The target is an NAD(P)-binding protein from Aspergillus, possibly a single domain of it. Its binding site combines a beta strand, neighboring helices rich in nonpolar side chains, and loops bearing charged ones.

Target sequence: MLRGVAFITGAASGIGKATAYSLARHGVRQLAIADINFPAAQETAHDLQTQFSDVQALPLNLDVTDPASIQNAITETVAQFGRIDYAVNSAGIVGSTAYSSEHDIASWQKTLDVNLNGVWMTSREEITVMLTQEKLDERFGSCS

The starting design is a 63-residue minibinder: SSERDPIVINLFFEGGKFVVKATVPPKDDDPELIRLARELMRIVTEDLPLSIEYEFELETERR

A model of the two together, with the target as the first chain:
């Protein structure tokens, strides 16, 4: 049984949505559902809470190509749930599924850019914040 | 002993494969953390299509 706070990007559709359901099935009860499509994130959060009555799902608007948006989403998650234990970054994958019949190379290149750059930036911000908070707590604890 | 260490799972497409990459903090080579990271990679892919070619990676964030 997993017992932690999950933060999931790209969580409103596709692989990210499936991941959110799988984590809830395995015992996660506090999930941040982050996506650039905020109405879809709200729907996923509602559906999770309907299917798992003891789940708290927080929908968030998140643009993984914007470091300030990433920091805000992480801050809101920590404000609501107190911590982040599991971060799952899947934001770049959704675009290829929704428009797989399109032959527009520029659209495909933008999808790859979000997949490569967005996942990298989000991962660095998540690790930095979580490790920094832990280190500061240890330092201040030793000063008492 | 009171707080759980963070685990990051990155999912991305590269070279025709869906890559599942788990990153754990540079704090320790903690066997419990490694086992939890591997379990999370399994859980994350549990309901995904079997026709997809996957690559699973586990790394420690360097200091």
């Amino acid at each position: 049984m997993l017992r932690g706070v999950a933060f999931i990007t790209g969580a409103a559709s596709g692989i990210g949505k499936a991941t959110a359901y799988s984590l809830a099935r395995h015992g996660v009860r506090q999930l941040a559902i982050a996506d650039i499509n905020f109405p879809a994130a709200q729907e996923t959060a509602h559906d999770l809470q309907t299917q798992f009555s003891d789940v708290q799902a927080l929908p968030l608007n998140l643009d993984v190509t914007d470091p300030a948006s990433i920091q805000n989403a992480i801050t809101e998650t920590v404000a609501q749930f107190g911590r982040i234990d599991y971060a799952v970054n899947s934001a770049g994958i959704v675009g290829s599924t929704a428009y797989s019949s399109e032959h527009d190379i520029a659209s495909w290149q933008k999808t790859l850019d979000v997949n490569l750059n967005g996942v990298w930036m989000t991962s660095r911000e998540e690790i930095t914040v979580m490790l920094t908070q832990e280190k500061l707590d240890e330092r201040f604890g030793s000063c008492s | 002993s009171s707080e759980r260490d963070p685990i990051v799972i990155n999912l991305f497409f590269e070279g025709g494969k869906f890559v599942v990459k788990a990153t754990v903090p540079p704090k320790d080579d903690d066997p419990e953390l490694i086992r939890l990271a591997r379990e999370l990679m399994r859980i994350v892919t549990e309901d995904l299509p079997l026709s997809i070619e996957y690559e699973f990676e586990l790394e420690t964030e360097r200091r």

Every structure and binding effect described here comes from computation, not experiment.

Initially, the binder's first strand pairs with the target backbone from Asp85 to Asn89, and its first helix rests against target Thr19, Ser22, Leu23 and His26. Each variant edits the parent, meaning the best binder so far.

## Variant 1: P25E

Q: What does P25E do in the binder's second strand?

A: Computed binding goes up, and this variant becomes the parent. Glutamate lies against target Leu131 just as proline did, so that contact doesn't explain the gain. Elsewhere, binder Ile7 picks up target Tyr86. Removing proline, which fits poorly in strands, may help.

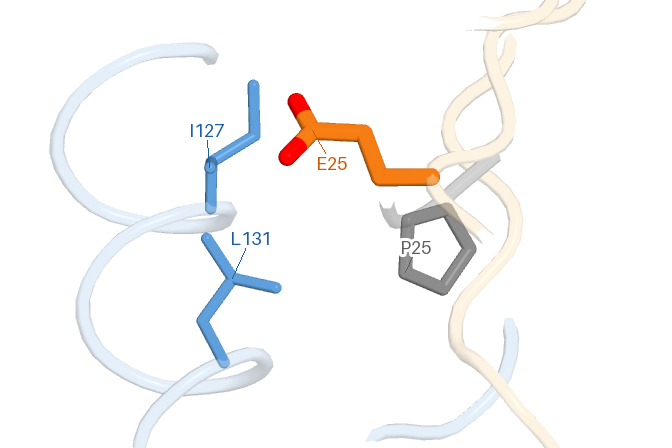
P25E beside target Ile127 and Leu131, with the old side chain gray, the new one orange and target residues blue. The close-ups each come from a single predicted structure, whose polar contacts are dashed; a bond that most other predictions lack is treated as absent in the text.

## Variant 2: D5K, V44Y

Q: What about D5K in the opening loop with V44Y in the first helix?

A: Predicted binding is far weaker. Binder Asp5 sat near the like charge of target Glu134, and binder Val44 touched target Thr19. The variant cannot be placed reliably, so its contacts are unknown, though tyrosine may be too bulky here.

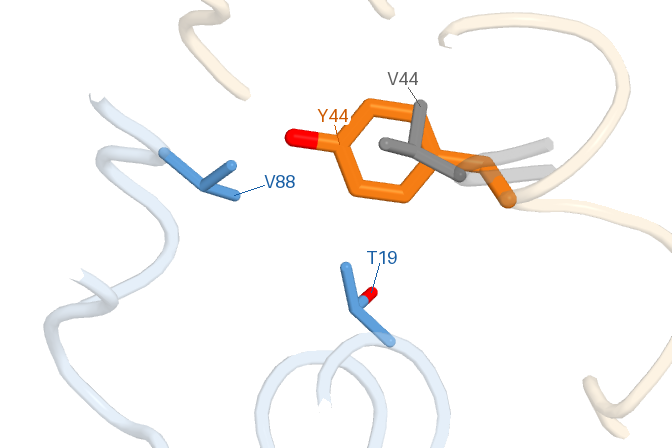
V44Y with target Thr19 and Val88.

## Variant 3: S1Y, E3A, I43A, E46D

Q: How do the loop edits S1Y, E3A and E46D fare alongside I43A in the helix?

A: Together they are expected to hurt badly. Binder Tyr1 and Ala3 make no lasting contacts. Unlike isoleucine, binder Ala43 doesn't reach target Leu23, and the shorter Asp46 loses the salt bridge to target Arg25. Either loss could contribute.

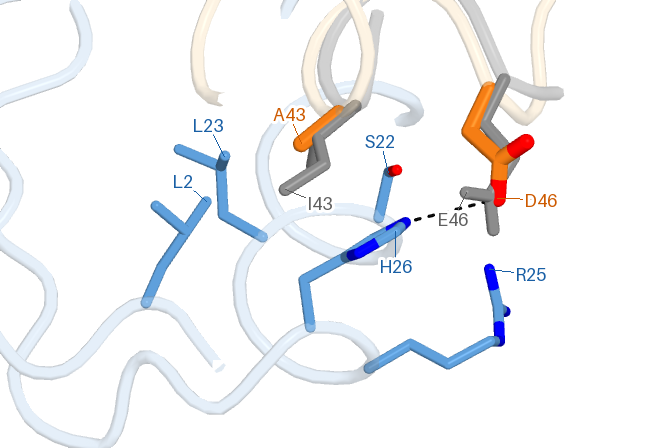
I43A and E46D near target Leu23, Arg25 and His26.

## Variant 4: K27Y

Q: What happens with K27Y, in the loop after the second strand?

A: Computed binding drops sharply. Binder Lys27 formed a salt bridge with target Glu138, whereas tyrosine finds no stable partner, suggesting that the positive charge matters in this parent.

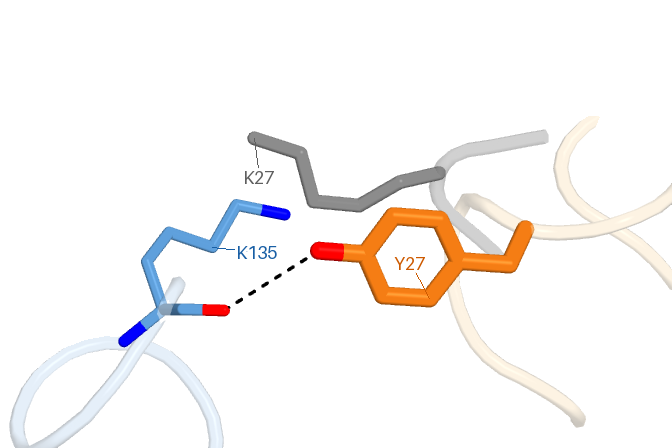
K27Y near target Lys135, with the old binder laid onto the new pose.

## Variant 5: F18A, K27I

Q: And F18A in the second strand, paired with K27I?

A: This design is much less likely to bind, by the model. Binder Ala18 gives up phenylalanine's contacts with target Ile15 and Ile93, and the salt bridge to target Glu138 disappears again. The two effects cannot be separated.

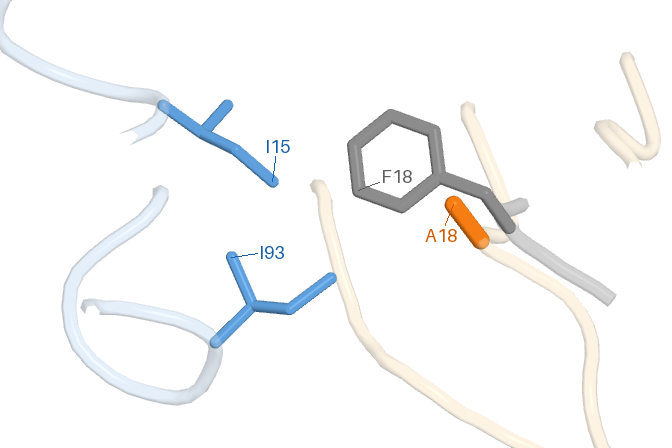
F18A with target Ile15 and Ile93.

## Variant 6: F18L

Q: How does F18L do on its own?

A: It is predicted to be harmless, with no real gain, so the parent stays. Leucine keeps target Ile15 while letting go of target Ile93. An aromatic ring seems unnecessary here.

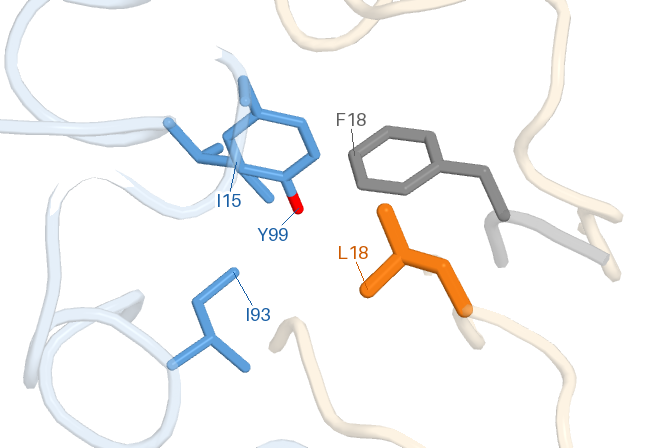
F18L among target Ile15, Ile93 and Tyr99.

## Variant 7: L48V

Q: What comes of L48V, in the loop following the helix?

A: Predicted binding is weaker. Both side chains touch target Ile15, and binder Glu46 even gains a hydrogen bond to target Ser22, so the contacts leave this result unexplained.

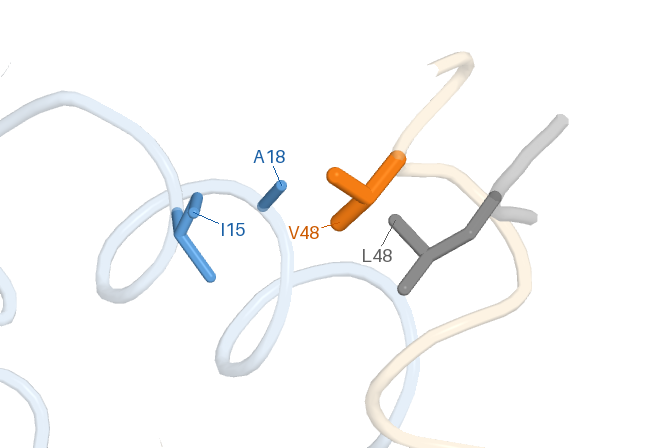
L48V beside target Ile15 and Ala18.

## Variant 8: F13E

Q: What is the effect of F13E in the first strand?

A: The edit is expected to hurt. Binder Phe13 rested on target Ile93, which glutamate only grazes. A charged group is probably a poor match for this nonpolar patch.

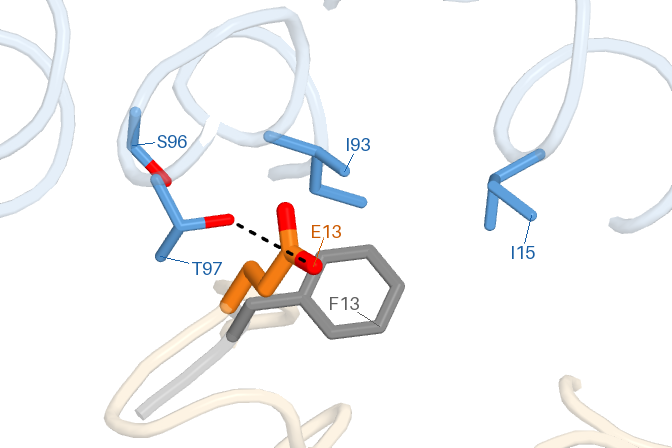
F13E with target Ile15, Ile93, Ser96 and Thr97.

## Variant 9: F13M, I43K

Q: What if F13M is combined with I43K?

A: Computed binding goes down. At binder position 13, contact moves from target Ile93 to Val94. Binder Lys43 keeps the backbone hydrogen bond to target Ser22 and reaches target Leu2, but loses isoleucine's fit against target Ser22 and Leu23. Either flexible replacement may sit less snugly.

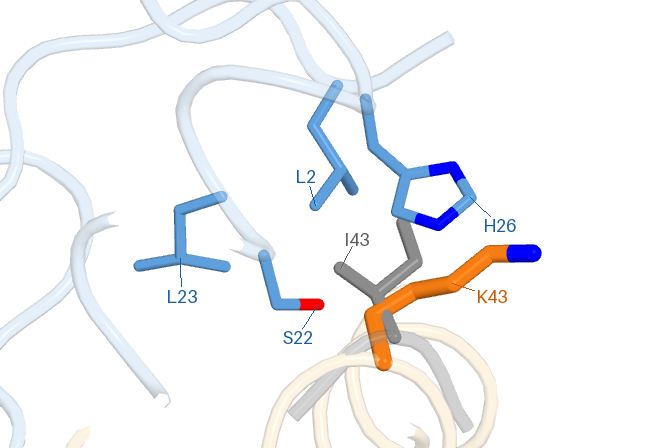
I43K among target Leu2, Ser22, Leu23 and His26.

## Variant 10: S2N, P6A

Q: How about S2N in the opening loop with P6A in the first strand?

A: Predicted binding is stronger, and both edits are carried forward. Binder Asn2 gains a backbone hydrogen bond to target Lys135, where serine had no regular partner. Proline touched target Met130 and Glu134, while alanine nestles against target Ile127, Met130 and Leu131.

The pose also shifts. Binder Glu3, Arg4 and Asp5 engage target Lys135 or Leu131, as binder Ile7 loses its strand pairing. The gain may reflect this rearrangement, and neither edit can take sole credit.

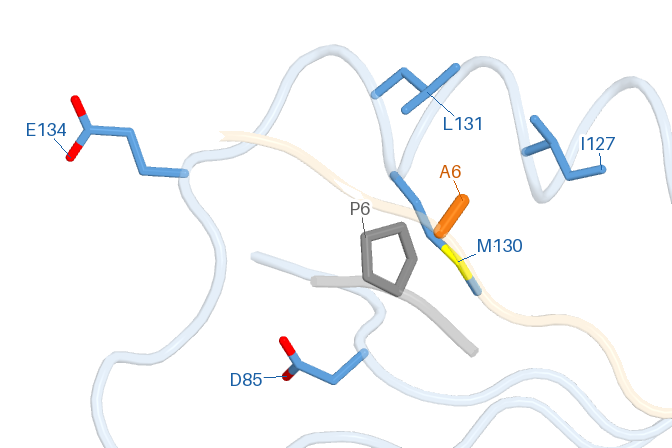
P6A near target Ile127, Met130, Leu131 and Glu134.

## Variant 11: E46D

Q: What does E46D do by itself?

A: Computed binding is about unchanged, and the parent keeps Glu46. Aspartate loses the hydrogen bond to target His26 but this time preserves the salt bridge to target Arg25, so either acid appears to serve.

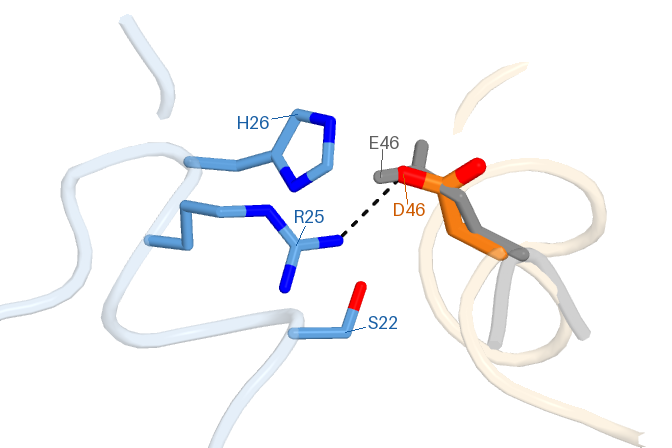
E46D with target Ser22, Arg25 and His26.

## Variant 12: F13Y, E25Y

Q: How do two strand tyrosines, F13Y and E25Y, fare?

A: They are predicted to be very harmful as a pair. Binder Phe13 covers target Ile15 and Ile93 in this parent, but tyrosine only brushes the latter, perhaps because its hydroxyl suits the patch poorly. Binder Tyr25 retains target Ile127 and Leu131, while binder Asn2 and Arg4 lose hydrogen bonds.

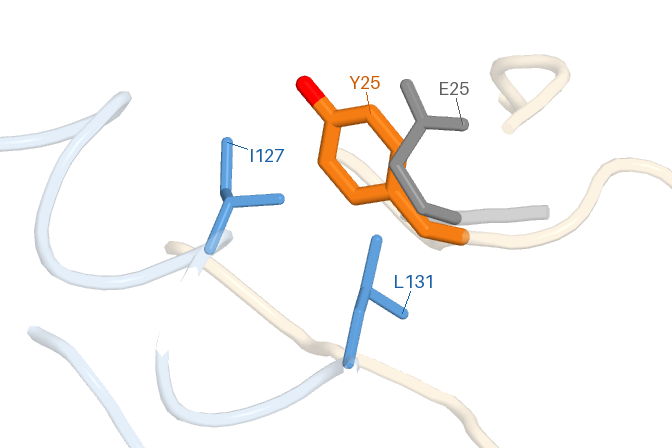
E25Y beside target Ile127 and Leu131.

## Variant 13: F13Q, E25L

Q: What about F13Q and E25L at those same positions?

A: The model finds this variant less likely to bind. Polar Gln13 on the binder merely skims target Ile93 and Val94, and binder Leu25 holds target Ile127 but not Leu131. Reduced nonpolar contact at either spot could be responsible.

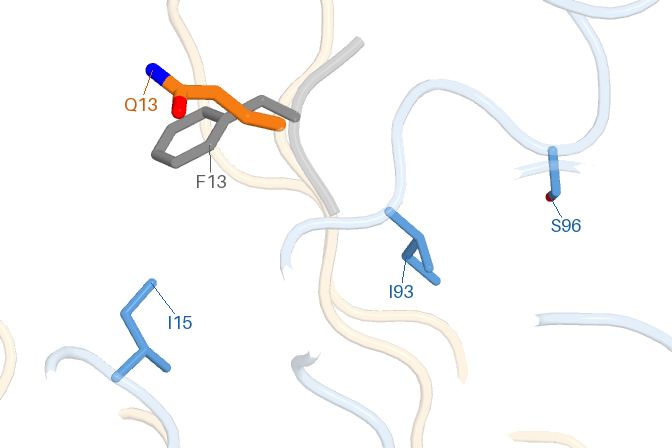
F13Q with target Ile15, Ile93 and Ser96.

## Variant 14: F18L, E39R, V44I, Y54I

Q: What follows from F18L and Y54I in the strands, plus E39R and V44I in the helix?

A: Computed binding rises, and all four edits enter the parent. Binder Ile44 keeps valine's hold on target Thr19 and extends to target Leu23 and Val88. Binder Leu18 still meets target Ile15 and Ile93, and Arg39 touches target Phe140 as glutamate did. Binder position 54 has no persistent target contact either way. The fuller packing of Ile44 is a plausible cause, though no variant isolates it.

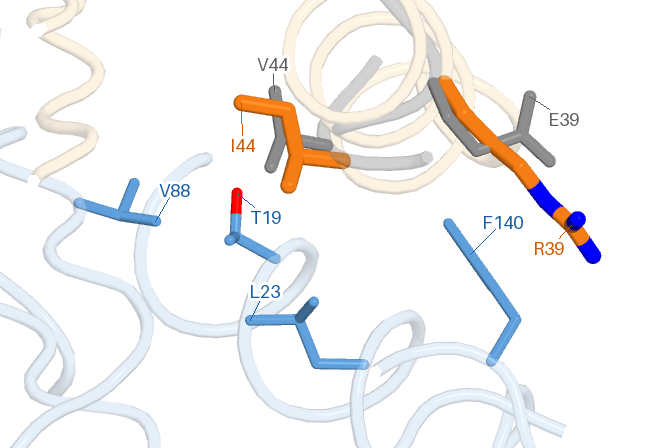
V44I and E39R with target Thr19, Leu23, Val88 and Phe140.

## Variant 15: A6V, I7F, E25D, D47N

Q: What do the strand edits A6V, I7F and E25D do with the loop edit D47N?

A: Predicted binding is much weaker. Binder Val6 keeps alanine's partners, and Phe7 engages target Tyr86 and Ala87 more fully than isoleucine did. However, binder Asp25 loses target Ile127 and Leu131, and Asn47 trades a salt bridge with target Arg25 for a hydrogen bond to target Ser22. These losses may outweigh the new contacts.

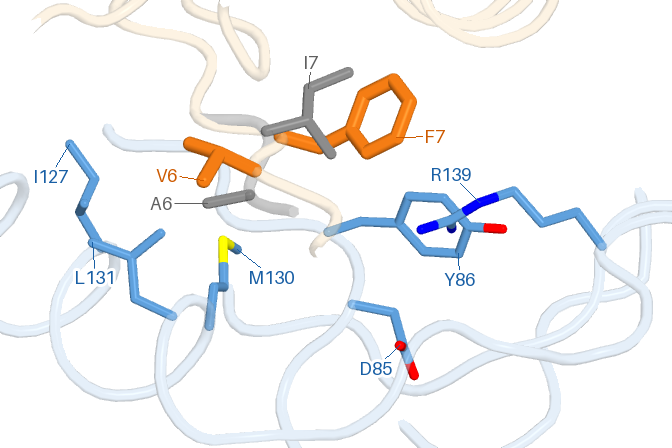
A6V and I7F near target Tyr86, Ile127, Met130 and Leu131.

## Variant 16: N2D, L36K, R39E, I44A

Q: How does N2D fare with the helix edits L36K, R39E and I44A?

A: The set is expected to hurt. Binder Asp2 loses the hydrogen bond to target Lys135. Binder Leu36 lay against target Tyr86, Arg139 and Phe140, whereas lysine sits near target Lys135 and may be repelled. Binder Glu39 leaves target Phe140, and Ala44 retains only its backbone hydrogen bond to target Thr19. Any of these could contribute.

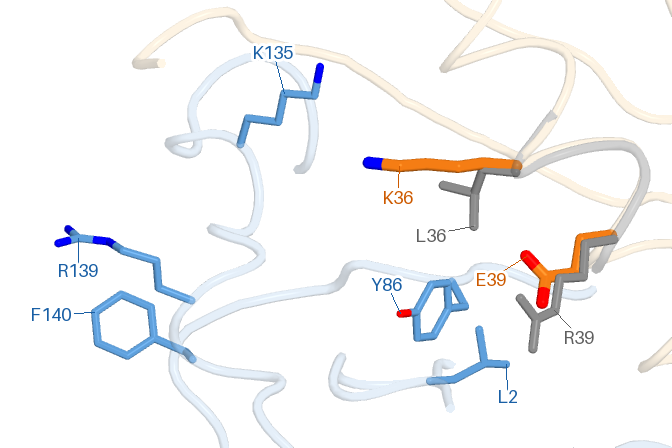
L36K and R39E near target Tyr86, Lys135, Arg139 and Phe140.

## What this target wants

The best design is variant 14, carrying S2N, P6A, F18L, P25E, E39R, V44I and Y54I. Its predicted binding is far stronger than the starting design's, and its interface is modelled with confidence.

Final sequence: SNERDAIVINLFFEGGKLVVKATVEPKDDDPELIRLARRLMRIITEDLPLSIEIEFELETERR

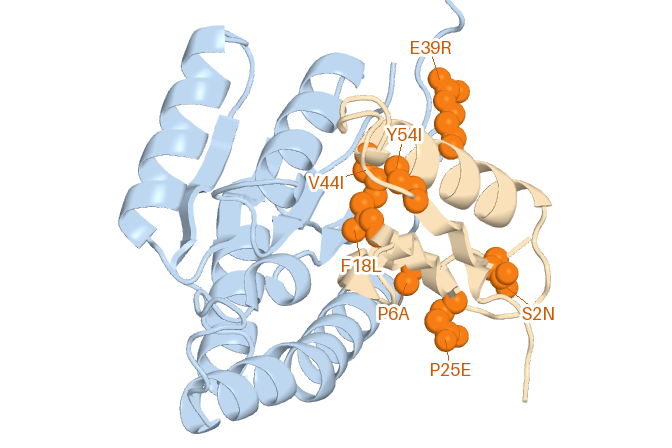
The final complex, with the target pale blue, the binder pale orange and side chains that differ from the start as orange spheres.

The predictions favor a binder strand whose Ile9 and Leu11 pair with the backbone of target Ala87 and Asn89, flanked by nonpolar side chains. Binder Phe13, Leu48 and leucine or phenylalanine at 18 cover the patch around target Ile15 and Ile93. Binder Ile43 and Ile44 meet target Leu23, while Leu36 and Leu40 rest on target Tyr86.

At the edges, the predictions favor acids at binder positions 46 and 47 facing target Arg25, binder Ala6 and Glu25 beside target Ile127 and Leu131, and an opening loop that hydrogen-bonds to target Lys135.

They disfavor a charge like glutamate at binder position 13, valine at 48 and replacing Lys27. On the less direct evidence of combined edits, they also argue against alanine at 18, 43 or 44, tyrosine at 13 or 44, and lysine at 36 or 43.